# Designing an antibody Fv against an EthD domain-containing protein

Our target is an EthD domain-containing protein from Actinomycetes.

Target sequence: MTVKVVGLYGQPADPAGWERRYAEDHLPLAAAIPGLRAQRAAKVHGTADGSESPFYLVGELVFDDVDAVQAGMSSPEGQAAATNFAELAPPGSLLLVVEETFDRTF

Starting Fv, numbered sequentially along each chain: VH: QVHLQQSGAELLRPGTSVKMSCKASGYTLTDYWMGWTKQRPGHGLEWIGDIFPLYGEINYNEKFKGKATLTADKSSSTAYMQFSSLTSEDSAIYYCARSETKGVLQPAFAYWGQGTSVTVSS VL: DIILTQDELSNPVTSGESVSISCRSSKSLQNWFAFDALNWFLQRPGQSPQLLIYLASKRASGVSDRFSGSGSGTDFTLEISRVKAEDVGVYYCQQALGSSLTFGGGTKLEIK

Computed backbone of the complex, before any changes:
């Protein structure tokens, strides 16, 4: 079952500066993680009720399974990426591991 | 220049309660975990609980659930801990501490207040 | 509950020597991302605790490189090289896995 590491980034005080550090520092570190199948990032446009989102950006790292996540994250590259995440993440950020239980393309 | 200034020593009777304060400066109170630790002579360090004020998330050591109440006031940049139903076993030094990180990987409390001494006289 | 066990040092340490302080956990402290949620603190006489090491091996800001942490899973070590008088105190390990934190019993370091 496909497993993703999902970063929910809180609202940064300086979005433009934050985006530069994300793109220049974090994305390359995360791309180096062994076993990574895909790397995605999506900026949050809003919430369904129109209120301000607690999150600015959603990042995804896609792996083949749980074992691939743990092997990748235990590597030097994975440790560097996670450490950079912790340094970069605005207040209220979360780091999740999720398993795809259903996938359908139209 | 992160600084945590704790309230002064307390001398209290059994069965009463106490509310201690931890005034934060040099950072935004709501952005970090604030933890509380008890130290009795001869018993080492004992974690009581912590609070992440941005989301209002609170964790308690099971031993202190119902005993300790953690709160935070953003406007005064102050975290509080209230202890109820005091006994002589509550006589200790109580520390507040702010996490080094914003709590993403795991909390590691790097900045400590000077401690508040609580004495419960019988 | 996760139980942390710290051994006592049998004798005071000679200034300038190296010393190892151990911490053993009743269960693995490795989190989902392969970080070991183990911190080390020093409490000097009459002072607040000081964070030395977090995530088993990462040195806290401003901490001397004479302090290093190692180990994984259930067995952890704090190494102190070239021990100085300022290193005297009690060393605590702390697990930070999940939402419940616990301290070890402490290891007292004395210099002869």
């Amino acid at each position: 079952m496909t497993v993703k590491v999902v970063g929910l980034y809180g609202q940064p005080a300086d979005p433009a500066g934050w985006e530069r550090r994300y793109a220049e520092d974090h994305l390359p570190l995360a791309a180096a993680i062994p076993g990574l199948r895909a790397q995605r990032a999506a900026k949050v446009h809003g919430t369904a009720d129109g209120s301000e989102s607690p999150f600015y950006l959603v990042g995804e790292l896609v792996f083949d399974d749980v074992d691939a996540v743990q092997a990748g994250m235990s590597s030097p590259e994975g440790q560097a990426a996670a450490t950079n995440f912790a340094e970069l993440a605005p207040p209220g950020s979360l780091l999740l591991v999720v398993e795809e239980t259903f996938d359908r393309t139209f | 220049q992160v600084h945590l200034q704790q309230s002064g020593a307390e001398l209290l009777r059994p069965g009463t309660s106490v509310k201690m304060s931890c005034k934060a400066s040099g950072y935004t109170l709501t952005d970090y975990w604030m933890g509380w630790t008890k130290q009795r002579p001869g018993h080492g360090l004992e974690w009581i609980g912590d609070i992440f004020p941005l989301y209002g998330e609170i964790n308690y050591n099971e031993k202190f659930k119902g005993k300790a109440t953690l709160t935070a006031d953003k406007s005064s940049s102050t975290a509080y801990m209230q202890f109820s139903s005091l006994t002589s076993e509550d006589s200790a030094i109580y520390y507040c501490a702010r996490s080094e990180t914003k709590g993403v990987l795991q909390p590691a409390f790097a900045y400590w207040g000077q401690g508040t001494s609580v004495t419960v006289s019988s | 509950d996760i139980i942390l066990t710290q051994d006592e040092l049998s004798n005071p340490v000679t200034s300038g020597e190296s010393v190892s302080i151990s911490c053993r956990s009743s269960k693995s402290l490795q989190n989902w991302f392969a970080f070991d949620a183990l911190n080390w603190f020093l409490q000097r006489p009459g002072q607040s605790p000081q964070l030395l090491i977090y995530l088993a091996s990462k040195r806290a800001s401003g901490v001397s490189d004479r302090f290093s942490g190692s180990g994984s899973g259930t067995d952890f070590t704090l190494e102190i090289s070239r021990v100085k008088a300022e290193d005297v105190g009690v060393y605590y390990c702390q697990q930070a896995l999940g939402s419940s934190l616990t301290f070890g019993g402490g290891t007292k370091l004395e210099i002869k």

Every structure and binding effect we discuss is computed rather than measured.

## The heavy-chain loops and CDR-L1

Our first variant, heavy-chain V104W with light-chain W32F/F35L, is predicted to weaken binding greatly. In the starting design, heavy-chain V104 rests on target F85, light-chain W32 covers target V66 and V97, and light-chain F35 meets target Q79 and A82. The variant has no reliable placement, so we cannot say which contact fails.

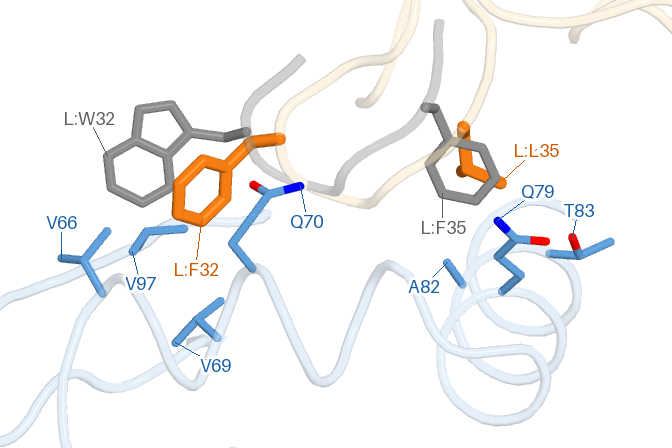
Light-chain W32F/F35L near target V66, Q79, A82 and V97, with old side chains gray, new ones orange and target residues blue. Here and below, any dashes link polar atoms that lie close in one sampled model; a bond that most other predictions lack is treated as absent in the text.

In the model, heavy-chain L54V/Y55F/L105T appears to compromise binding severely. Originally, L54 touches target P91, Y55 hydrogen-bonds to the target G92 backbone, and L105 lies against target A86. Losing the tyrosine hydroxyl and shortening the leucines could loosen that fit, but no trustworthy structure confirms it.

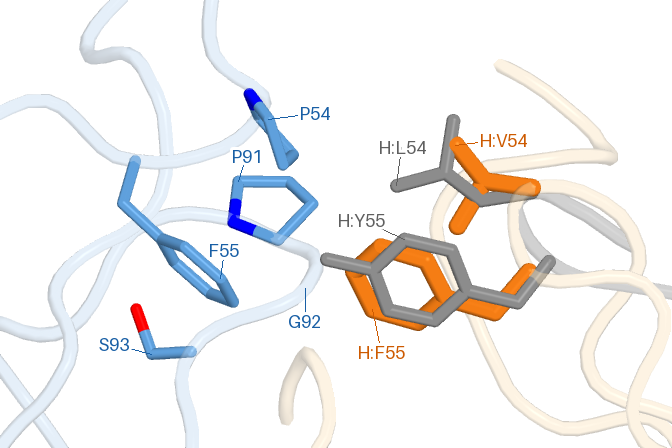
Heavy-chain L54V/Y55F, overlaid on the earlier pose, near target P91 and G92.

We next evaluate heavy-chain L54Q/L105Y with light-chain K58Y, which badly hurts predicted binding. The leucines against target P91 and A86 become polar and bulky, respectively, while the lysine only grazed target T83. The new arrangement is too uncertain to explain the loss, and we keep the starting design.

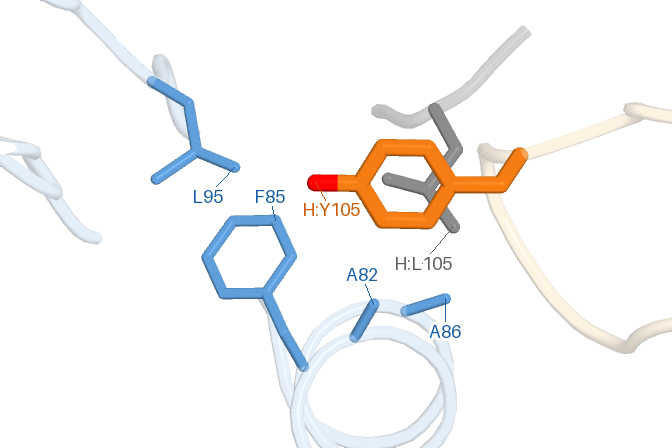
Heavy-chain L105Y near target A82, F85, A86 and L95.

With heavy-chain T101R/K102Q and light-chain W32L, predicted engagement improves. Heavy-chain R101 hydrogen-bonds to the target A89 backbone, where threonine had no lasting contact, while Q102 gives up target P91 and brushes A86 and E87. Light-chain L32 keeps target V97 but loses V66, and light-chain F33 loses its backbone hydrogen bond to target Q79. Arginine's reach may help, though no swap is isolated. All three go forward in the best design so far.

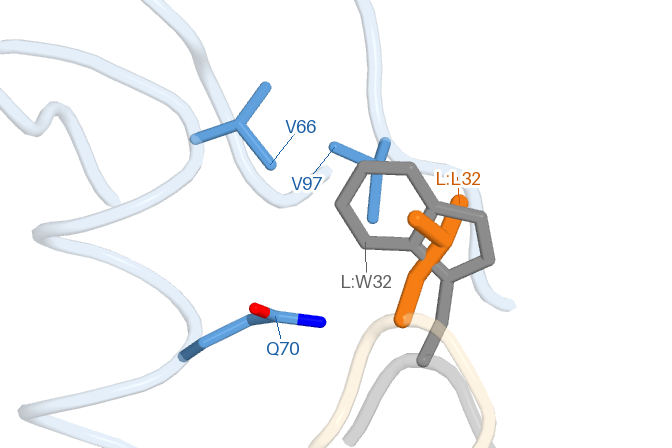
Light-chain W32L near target V66, Q70 and V97.

## Around target F85 and V97

Heavy-chain G103T/V104L with light-chain S99G has essentially no effect on predicted binding, so we leave it behind. The longer heavy-chain L104 keeps target F85 and adds S93, and heavy-chain L105 picks up target A82. The other swapped positions still make no steady contact. Extra contacts alone need not bring a gain.

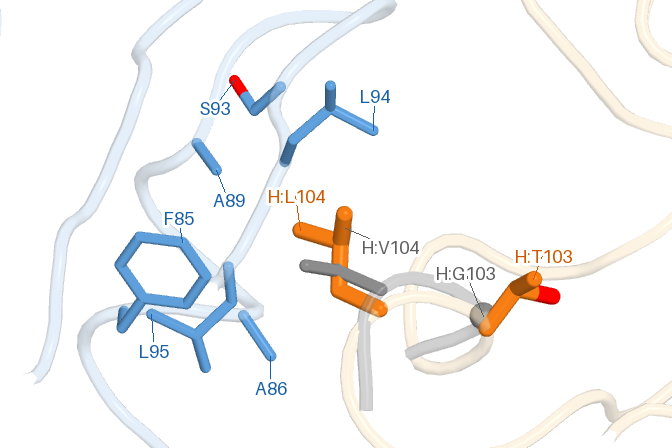
Heavy-chain G103T/V104L near target F85 and S93.

By the calculation, heavy-chain D31E/V104I with light-chain F35P appears to compromise binding severely. The old heavy-chain residues touch target P91 and F85, respectively, and the new contacts are unresolved. Proline removes the ring against target Q79 and A82 and might also distort CDR-L1.

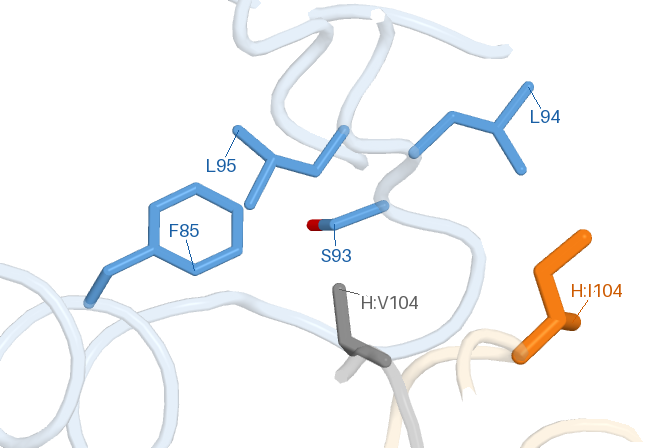
Heavy-chain V104I, overlaid on the earlier pose, near target F85 and S93.

Next comes heavy-chain L54A with light-chain L32K/F33P, which greatly hurts computed binding. Heavy-chain L54 only skims the target here, but light-chain L32 touches target V97, and light-chain F33 nestles among target V5, M73, L95 and V97. No dependable complex emerges. Plausibly, this greasy patch tolerates the added charge and missing ring poorly.

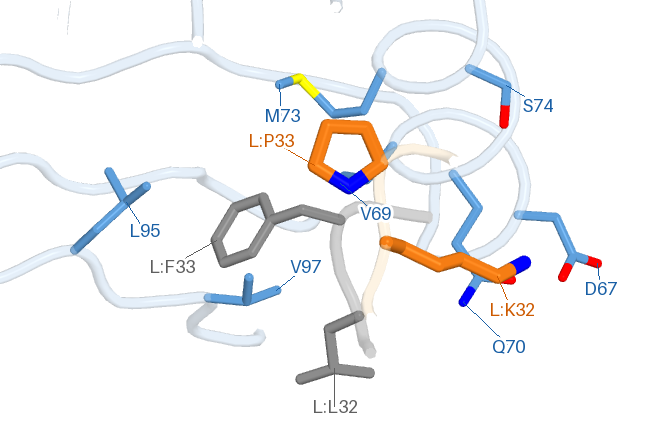
Light-chain L32K/F33P, overlaid on the earlier pose, near target M73, L95 and V97.

## The target's G92 loop and M73 helix

For heavy-chain Y55F/R101Q/L105I, modelled engagement falls below that of the best design so far. The phenylalanine keeps target P54 and adds target F55 and L94, but loses the hydrogen bond to G92. The glutamine loses the bond to target A89, and the isoleucine trades target A86 for A82. The new packing perhaps fails to repay the lost polar contacts.

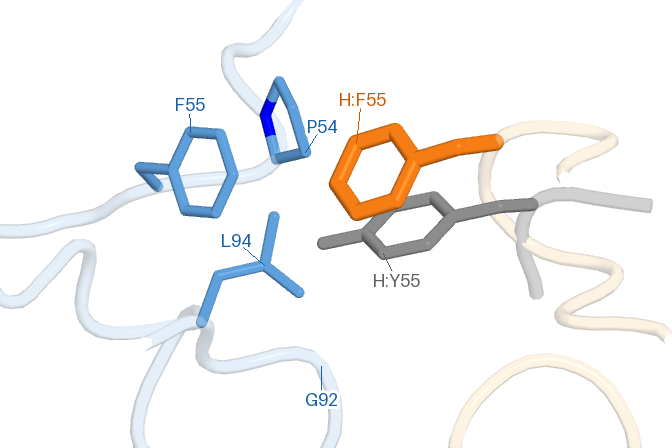
Heavy-chain Y55F near target P54, F55, G92 and L94.

Heavy-chain R101G with light-chain L32W/A34F is expected to leave binding about the same. Glycine gives up the bond to target A89, while heavy-chain Q102 gains target P90. On the light chain, W32 regains target V66, F34 extends from target S74 to Q70 and M73, and F33 again bonds to target Q79. Gains and losses may cancel.

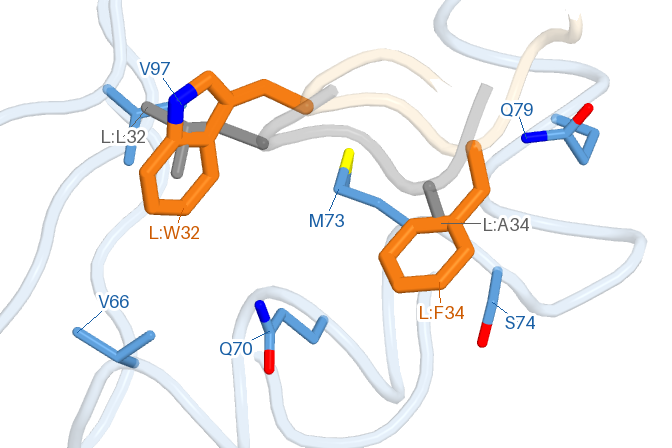
Light-chain L32W/A34F near target V66, Q70, M73 and S74.

In the prediction, heavy-chain P53L with light-chain L32W/A34H appears to be neutral. Heavy-chain position 53 stays out of steady contact. Both new light-chain rings reach target Q70, tryptophan adds V66, and the bond to target Q79 returns. Bulk here seems tolerated without clear reward, and neither neutral variant is kept.

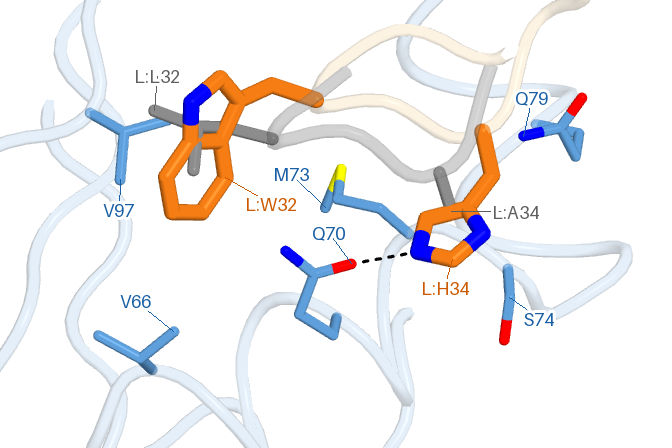
Light-chain L32W/A34H near target V66, Q70, S74 and V97.

We evaluate heavy-chain F52L/Y55F with light-chain N31L, which sharply hurts predicted binding. Both original heavy-chain rings lie against target G92, whereas the asparagine hardly reaches target Q70. The variant cannot be placed reliably. Each variant carrying Y55F has lost ground, which casts suspicion on that swap without isolating it.

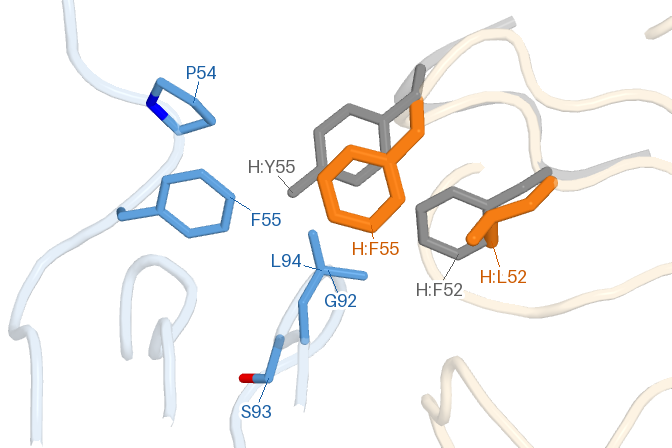
Heavy-chain F52L/Y55F, overlaid on the earlier pose, near target P54 and G92.

## CDR-H3 and target G92 to L95

With heavy-chain G103T/V104L/L105Q, predicted engagement improves greatly, giving a new best design so far. The pose shifts. T103 takes over target F85 and touches S93. L104 moves from target F85 to G92 and forms a backbone-to-backbone hydrogen bond with S93. Q105 leaves target A86 to lie against L94 and hydrogen-bond to the L95 backbone.

Nearby, heavy-chain Q102 pairs its backbone with that of target G92, and heavy-chain R101 settles on target A86 and E87. Heavy-chain Y55 loses its hydrogen bond, and light-chain A34 leaves target S74. CDR-H3 seems to run along the target like an added strand. Recall that G103T/V104L was neutral alongside light-chain S99G. That points toward L105Q, although it may need its neighbours.

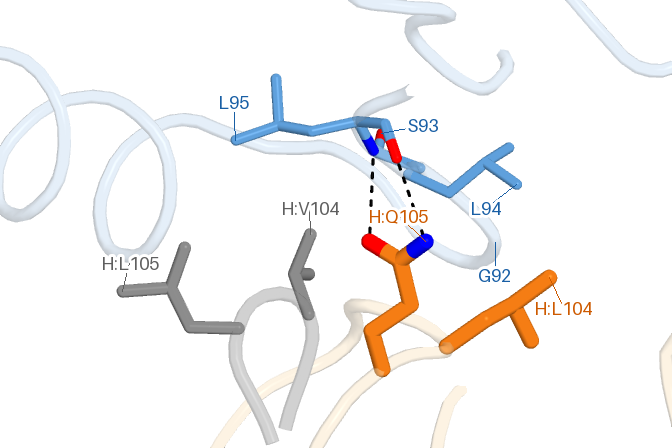
Heavy-chain V104L/L105Q along target G92 to L95, with the old binder overlaid on the new pose.

Heavy-chain R101I/T103G/Q105D is predicted to weaken binding greatly. Isoleucine loses target A86 and E87, glycine loses F85 and S93, and aspartate leaves L94 and L95 to hydrogen-bond with T83. The backbone pairing with target G92 goes too, along with some packing on P91. Heavy-chain Y55 regains its hydrogen bond, apparently a poor substitute for the CDR-H3 alignment.

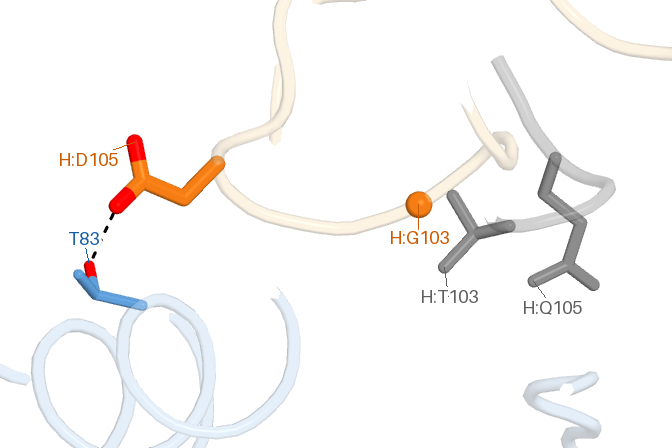
Heavy-chain T103G/Q105D near target T83, with the old binder overlaid on the new pose.

As modelled, heavy-chain D31Y/R101T/Q102N appears to compromise binding. Y31 still touches target P91, and N102 keeps glutamine's contacts while adding a bond to the target A89 backbone. T101, however, merely grazes target A86 and loses E87. That lost packing may contribute, but we cannot separate the swaps.

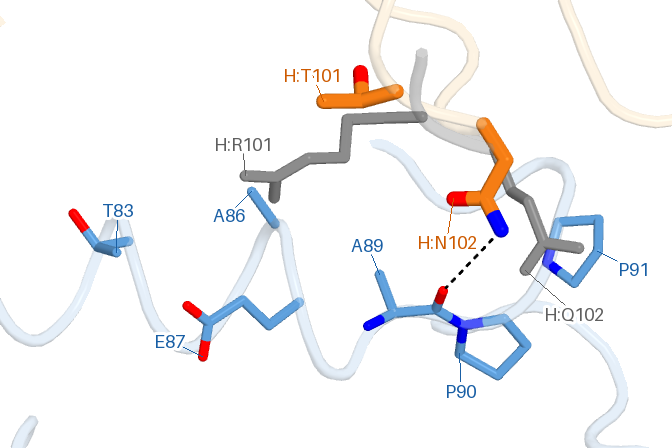
Heavy-chain R101T/Q102N near target A86, E87, A89 and P91.

We evaluate heavy-chain R101H/Q102E with light-chain F33L, which neither helps nor hurts predicted binding and is not kept. Histidine retains target A86 but not E87, and glutamate preserves the G92 backbone pairing while adding P90. Heavy-chain T103 loses target S93. Light-chain L33 holds target V5, M73 and V97 without V69 or L95, suggesting that a smaller hydrophobic residue can serve.

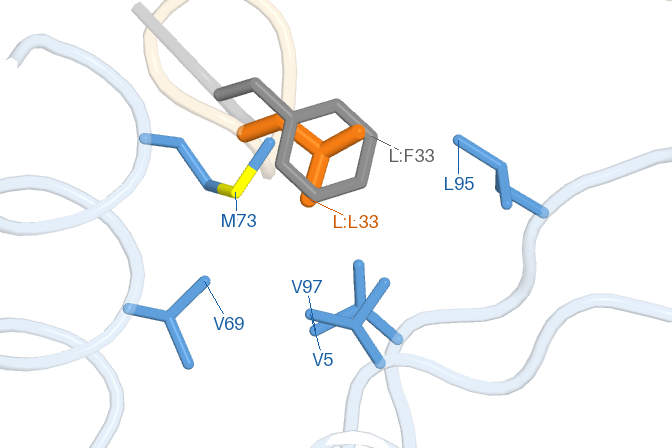
Light-chain F33L near target V5, V69, M73, L95 and V97.

## The whole interface

Our best design overall carries heavy-chain T101R/K102Q/G103T/V104L/L105Q and light-chain W32L. It is predicted to bind far better than the start, with moderate confidence in the modelled interface.

Final sequence: VH: QVHLQQSGAELLRPGTSVKMSCKASGYTLTDYWMGWTKQRPGHGLEWIGDIFPLYGEINYNEKFKGKATLTADKSSSTAYMQFSSLTSEDSAIYYCARSERQTLQQPAFAYWGQGTSVTVSS VL: DIILTQDELSNPVTSGESVSISCRSSKSLQNLFAFDALNWFLQRPGQSPQLLIYLASKRASGVSDRFSGSGSGTDFTLEISRVKAEDVGVYYCQQALGSSLTFGGGTKLEIK

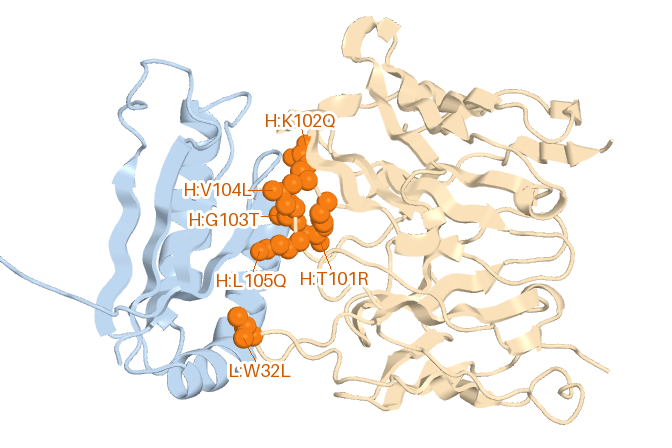
The final complex, with the target pale blue, the binder pale orange and side chains that differ from the start as orange spheres.

So what does this target want? Because swaps always come in groups, our advice on single positions is inference. The predictions favor a CDR-H3 whose backbone, at heavy-chain 102 and 104, pairs with target G92 and S93. They favor threonine at heavy-chain 103 against target F85, leucine at 104, and glutamine at 105, whose amide can bond to the target L95 backbone. In that pose, heavy-chain 101 seems best with enough reach to cover target A86, as arginine and histidine have.

On either side, the predictions favor aromatic heavy-chain F52 and Y55 and nonpolar L54 around target P91 and G92, hydrophobic light-chain 32 and 33 on the patch around target V97, and light-chain F35 against target Q79 and A82. They disfavor combinations that put proline or lysine at those CDR-L1 contacts, trim the CDR-H2 side chains, or pair glycine at heavy-chain 103 with aspartate at 105.